Designing a minibinder against the chemotaxis protein CheW

The target is bacterial CheW: MASSSRDREGKYLTFELDGEEYGLEILKVKEIIGIMNITSVPQTPDYVKGVINLRGKVIPVIDLRLKFAMEPLEYSDRTCIIIVDITGASGKKVMVGIVVDSVSEVLNIKGDEIEDTPNFGTRLSTEYIMGMAKVKGGVKILLDIDQVLNAEEFNILDKAA

The starting binder is: SPYMTFKEQKAEAKRRLRELERILREEGDNMSEEGREEVEMMAMNTLYLIMKLNFLIGEERKQ

The two are predicted to dock like this:
């Protein structure tokens, strides 16, 4: 059955948004770069910041603070872009840059350190939350990067690439 | 009005999360396993509440 998605043990890149820590699977990460100028693309949501040119590749960039409705933060020398592969529902892949406040570290997170999300109710989608990690010193939200974007958002970014 | 806005609730939840994580950092090794797990669960619930409040704040912006 589809329950293989519960094998969540492994290595995660952790990063900070709005004072809280998040993680995403290291296997999805292509590279991490510092913030750079982003060329805006008109008529996109505010969290779709635009595109960057990375060694000749046009890579669309989203800002996770804005995607998650957090307070805006001016970019700084700590601000990073995490380049990830996102696989859409069709199996098509797009390379996307994800702006975060800062990158923390790579952690190996054990299966017994990961809990399912609390009951959020049926009115709010949390498909993009893979689980919540309890590691020494705190708690982190583990993201399923393939679920952070809905089909419309994925198509917008795929078209921009 | 006795109701806090979503932004005020978020600020309170963030203060609570910081305190829970401080307890885990400073006292966690000296707690019983059950006590540590309870604080960890409280922290996870609070972090999840912050995520929920972000969503609700975003919905208010859409009107």

All structures and outcomes here are computed rather than measured, with changes in binding read from how a prediction model scores each interface.

In the starting binder, M44 on the second helix rests against the target's E115, M132 and V139. What does M44→A do? The variant is predicted to bind more weakly and is dropped. Alanine only grazes M132 and V139, so it is probably too short to cover this patch.

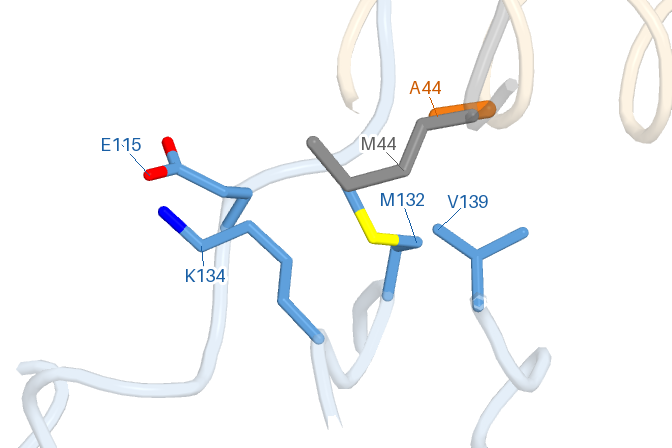
M44→A near the target's E115, M132 and V139, with the old side chain gray, the new one orange and target residues blue. In every panel, a dashed line is a polar contact in that particular model; the text goes by what most predictions agree on, which may be fewer bonds.

One turn earlier on that helix, E40 lies against the target's K134. How does E40→Y fare? It is superior by the score and becomes the running best. Tyrosine keeps K134, reaches the target's V135 and V139, and hydrogen-bonds to the V135 backbone. Its ring and hydroxyl seem to suit strands that offer both nonpolar side chains and exposed backbone. The binder's L24 also meets the target's G137, and its E37 forms a salt bridge with K134, though close to the like-charged E115.

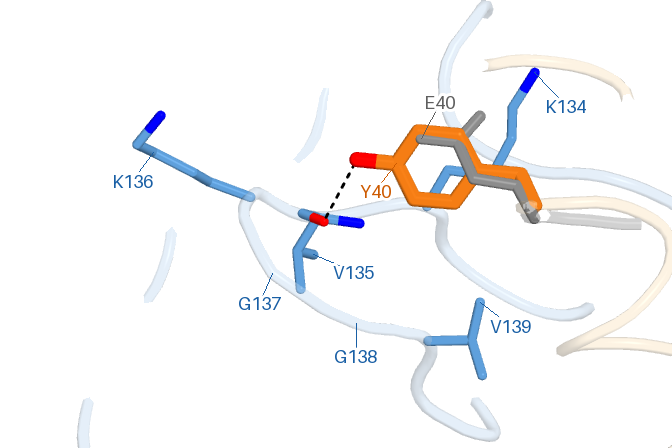
E40→Y beside the target's K134 through V139.

The binder's I57, late in the second helix, has no lasting contact with CheW. Does I57→L matter? The score is about level, and I57 stays. Leucine finds no steady partner either, which may explain the result, although the binder's F55 now touches the target's F68.

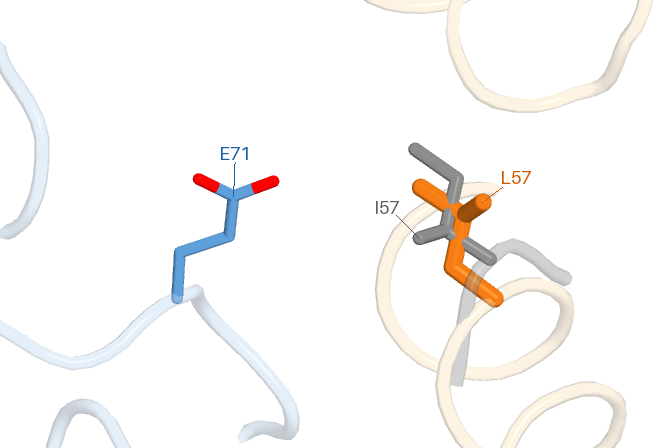
I57→L with the target's E71.

On the same helix, I50 just brushes the target's E20. What follows from I50→N? Predicted binding hardly moves, and the substitution is left behind. Asparagine brushes E20 just as lightly, suggesting that this contact contributes little.

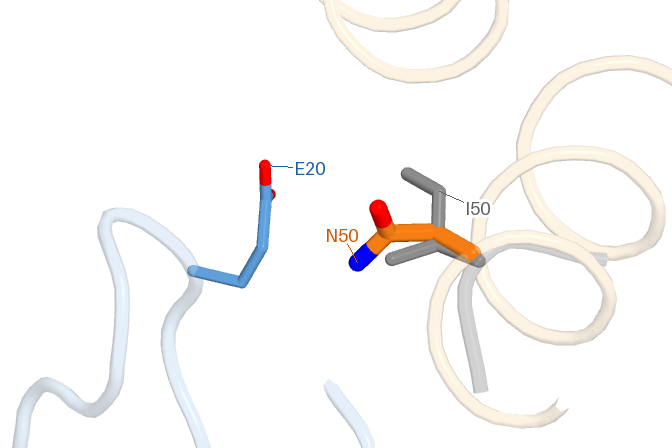
I50→N near the target's E20.

In the running best, M44 contacts the target's E115, M132, K134 and V139. What about M44→F? This is expected to hurt, so methionine remains. The ring keeps those partners and adds A133, but the binder's Y40 stops packing against V135 and its D29 loses a salt bridge to K136. Since alanine also fares worse, the site seems to favor a long side chain that can bend to fit.

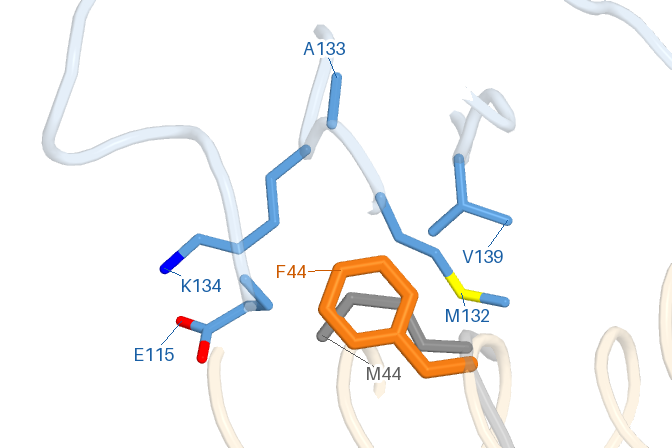
M44→F among the target's E115, M132, A133, K134 and V139.

Farther along the second helix, K52 skims the target's F120, T122 and L124, while F55 leans on L124. What comes of K52→V + F55→L? The pair is predicted to bind more tightly, and both substitutions enter the running best. V52 still skims F120 and L124, and L55 keeps L124. The binder's Y48 gains a hydrogen bond to the target's T126 and contact with I129, while its M51 trades I141 for F68. Smaller side chains may let the helix settle against this loop, but neither substitution can be credited alone.

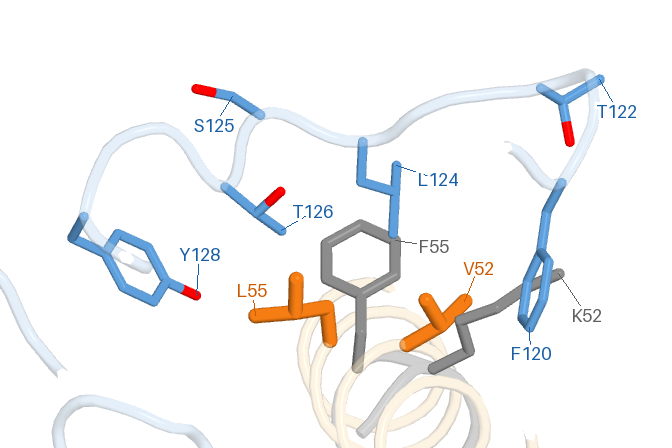
K52→V + F55→L beside the target's F120, T122, L124 and T126.

The binder's D29 forms a salt bridge with the target's K136, and its M51 touches F68. How does D29→E + M51→I compare? It is roughly equal by the score and is not kept. Glutamate preserves the bridge, while isoleucine contacts the target's Y22 and I141 in place of F68, plausibly an even exchange.

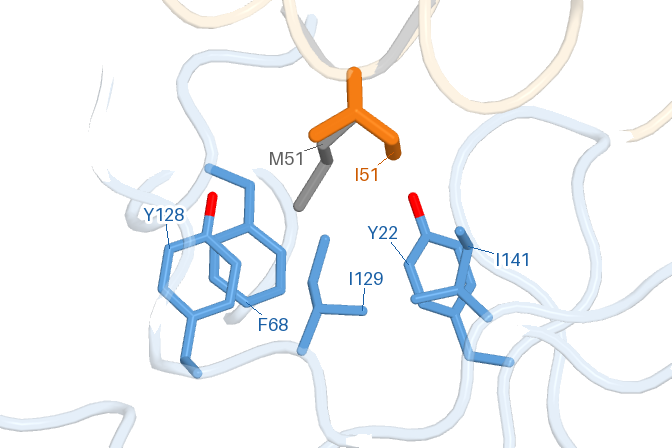
M51→I among the target's Y22, F68 and I141.

Midway along the second helix, L47 nestles among the target's E20, M132, V139, K140 and I141. What happens with L47→M? Predicted binding is far weaker, and leucine stays. Methionine retains E20, V139 and I141 but loses M132 and K140, and the binder's Y48 loses its T117 contact and T126 hydrogen bond. A slender, flexible chain probably fills this site less well than a broader one.

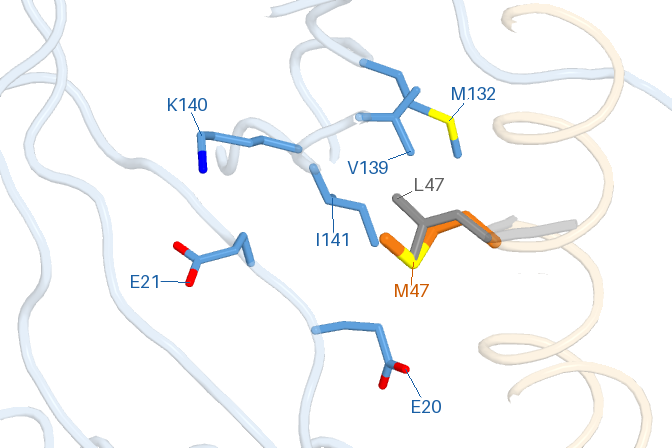
L47→M among the target's E20, M132, V139, K140 and I141.

On the first helix, R25 rests on the target's G137. What is the effect of R25→H? It is expected neither to help nor to hurt, and arginine is retained. Histidine makes only glancing contact with G137, so close packing from this position appears dispensable.

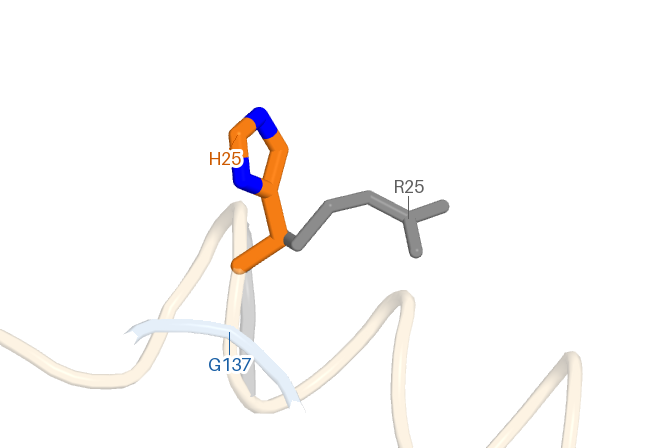
R25→H near the target's G137.

Early in the first helix, K7 makes a salt bridge with the target's E71, and on the second, L49 touches the target's F120. Where does K7→H + L49→V lead? The variant is far inferior by the score and is discarded. Histidine scarcely reaches E71, valine keeps F120, and the binder's M51 shifts from F68 to I141. Losing the charge pair is a plausible cause, since histidine is shorter and mostly neutral, but this trial cannot separate the substitutions.

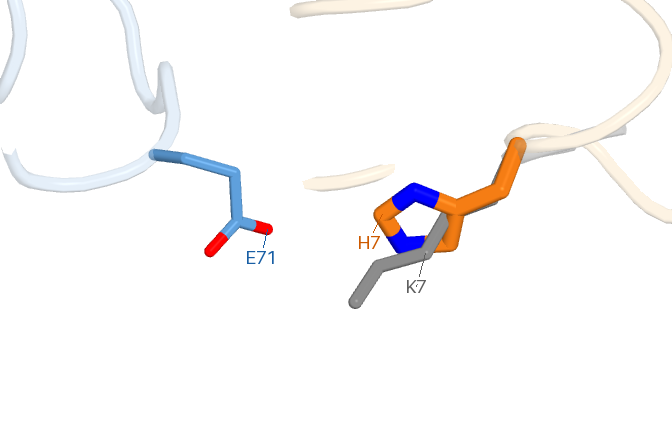
K7→H near the target's E71.

The binder's L24 sits against the target's G137, and its I50 now rests on E20. What does L24→M + I50→T bring? Together they are expected to hurt, and neither is kept. Methionine spans G137 and G138, threonine has no steady partner, and the binder's E21 loses both its G138 contact and its hydrogen bond to the V139 backbone. The earlier tolerance of asparagine at position 50 points toward position 24 as the cause, without proving it.

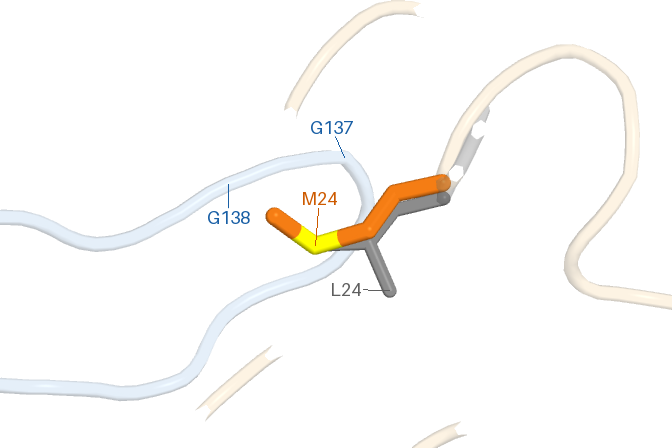
L24→M beside the target's G137 and G138.

The binder's Y40 covers the target's K134, V135 and V139 and hydrogen-bonds to V135, while its G58 grazes A69. How does Y40→E + G58→A turn out? It is predicted to bind much more weakly, so the running best stands. Glutamate keeps only K134, the binder's E37 loses its salt bridge, and alanine still grazes A69. Because tyrosine was favorable when tried alone, its removal probably explains much of the drop.

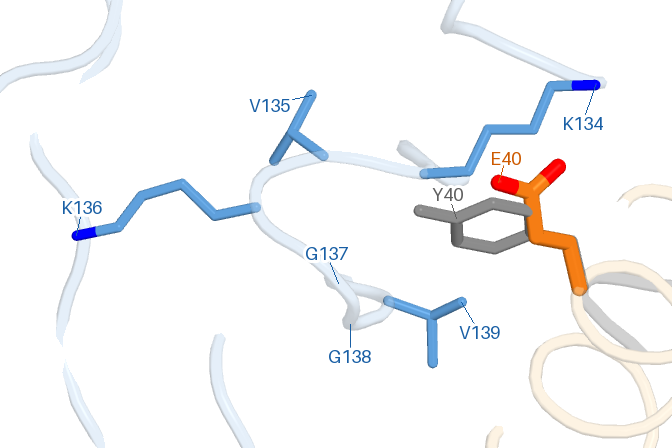
Y40→E beside the target's K134 through V139.

Back on the first helix, where L24 meets the target's G137, what does L24→Q do? The result is far inferior by the score, and leucine remains. Glutamine only skims G137 and G138, the binder's R25 loses G137, and its E21 again loses G138 and the V139 hydrogen bond. Both replacements at position 24 coincide with this disturbance, suggesting that leucine's branched, nonpolar shape helps seat the helix against the target's turn.

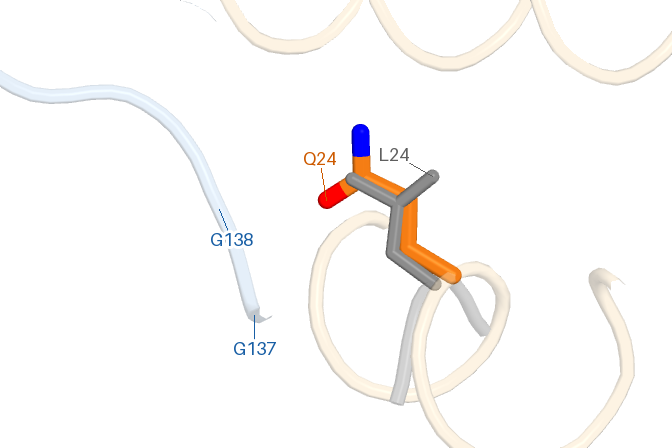
L24→Q beside the target's G137 and G138.

Late in the second helix, N54 lightly touches the target's F68, A69 and M70. Does N54→L change anything? Predicted binding is much the same, and the substitution is not adopted. Leucine settles on M70, while the binder's M51 leaves F68 for I129 and I141, so gains and losses may cancel.

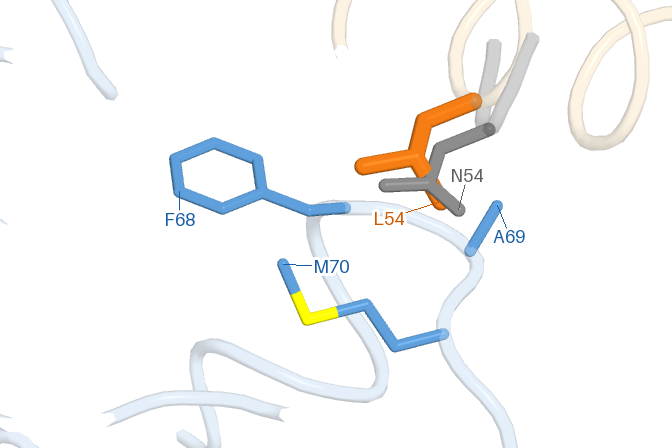
N54→L near the target's F68, A69 and M70.

In the running best, M51 on the second helix lies against the target's F68. What is the outcome of M51→F? It is predicted to bind more tightly and becomes the running best. Phenylalanine keeps F68 and adds the target's Y22, M70, T126, Y128, I129 and I141, and the binder's L55 also reaches F68. The ring appears to span a largely hydrophobic, aromatic pocket that methionine and isoleucine only partly fill.

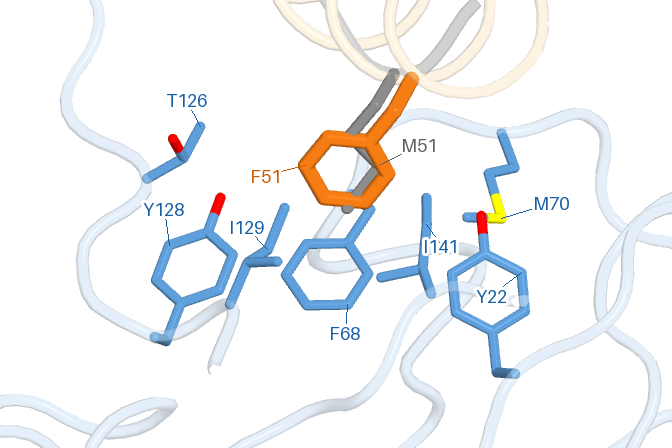
M51→F among the target's Y22, F68, M70, T126, Y128, I129 and I141.

The binder's L47 still contacts the target's E20, M132, V139, K140 and I141. How does L47→F do? It is about even by the score, so leucine is kept. The ring holds all those partners and adds the target's E21 and Y22, while the binder's I50 loses E20. Unlike methionine, it preserves M132 and K140, which may be why it is tolerated.

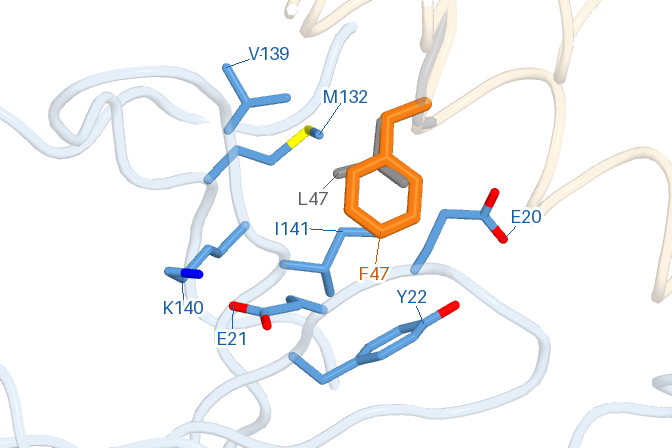
L47→F among the target's E20, Y22, M132, V139, K140 and I141.

On the first helix, D29 pairs with the target's K136. What results from D29→Y? Little change in binding is expected, and aspartate stays. Tyrosine has no stable contact with CheW, while the binder's K7 regains a salt bridge to E71. The K136 bridge may be worth little, or the other bridge may offset its loss.

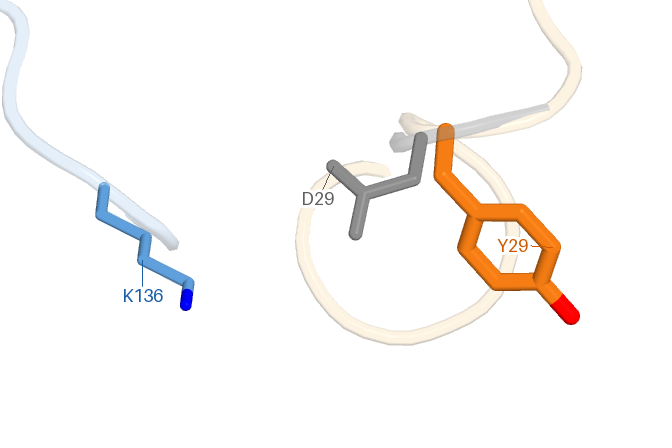
D29→Y near the target's K136.

The best design overall carries E40→Y + M51→F + K52→V + F55→L. It is far superior to the start by the score, and its interface is predicted with confidence.

Its sequence is: SPYMTFKEQKAEAKRRLRELERILREEGDNMSEEGREEVYMMAMNTLYLIFVLNLLIGEERKQ

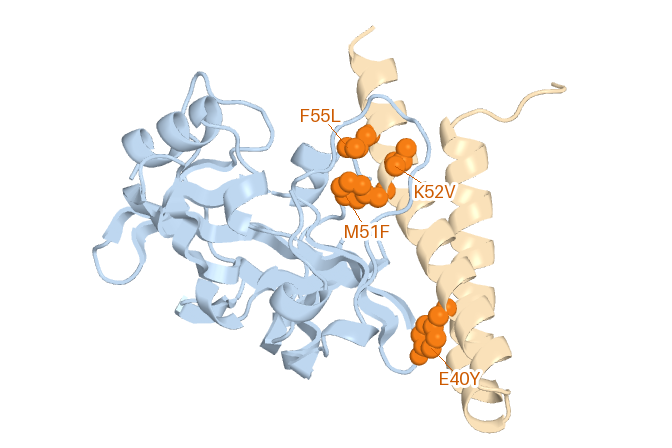
The final complex, with CheW pale blue, the binder pale orange and side chains that differ from the start as orange spheres.

Against CheW, the predictions favor a second helix with a well-fitted, mostly nonpolar face. Tyrosine at binder position 40 lies on the target's K134 and V135 and hydrogen-bonds to the backbone, while phenylalanine at 51 fills the pocket around Y22, F68 and I141. Between them, position 44 favors methionine, and 47 takes leucine or phenylalanine against the target's M132 and V139. The binder's Y48, never varied, lies along the target's loop from T117 to I129, beside which V52 and L55 are favored as a pair.

On the first helix, the predictions favor leucine at 24 against the target's G137, with the binder's E21 bonded to the V139 backbone. Binder lysines face the target's acidic D18, E20 and E71, although their value is not tested in isolation. Positions 25, 29, 54 and 57 tolerate the substitutions tried. The changes predicted to weaken binding, and so to avoid, are alanine or phenylalanine at 44, methionine at 47, glutamate at 40, glutamine and probably methionine at 24, and the combination K7→H + L49→V.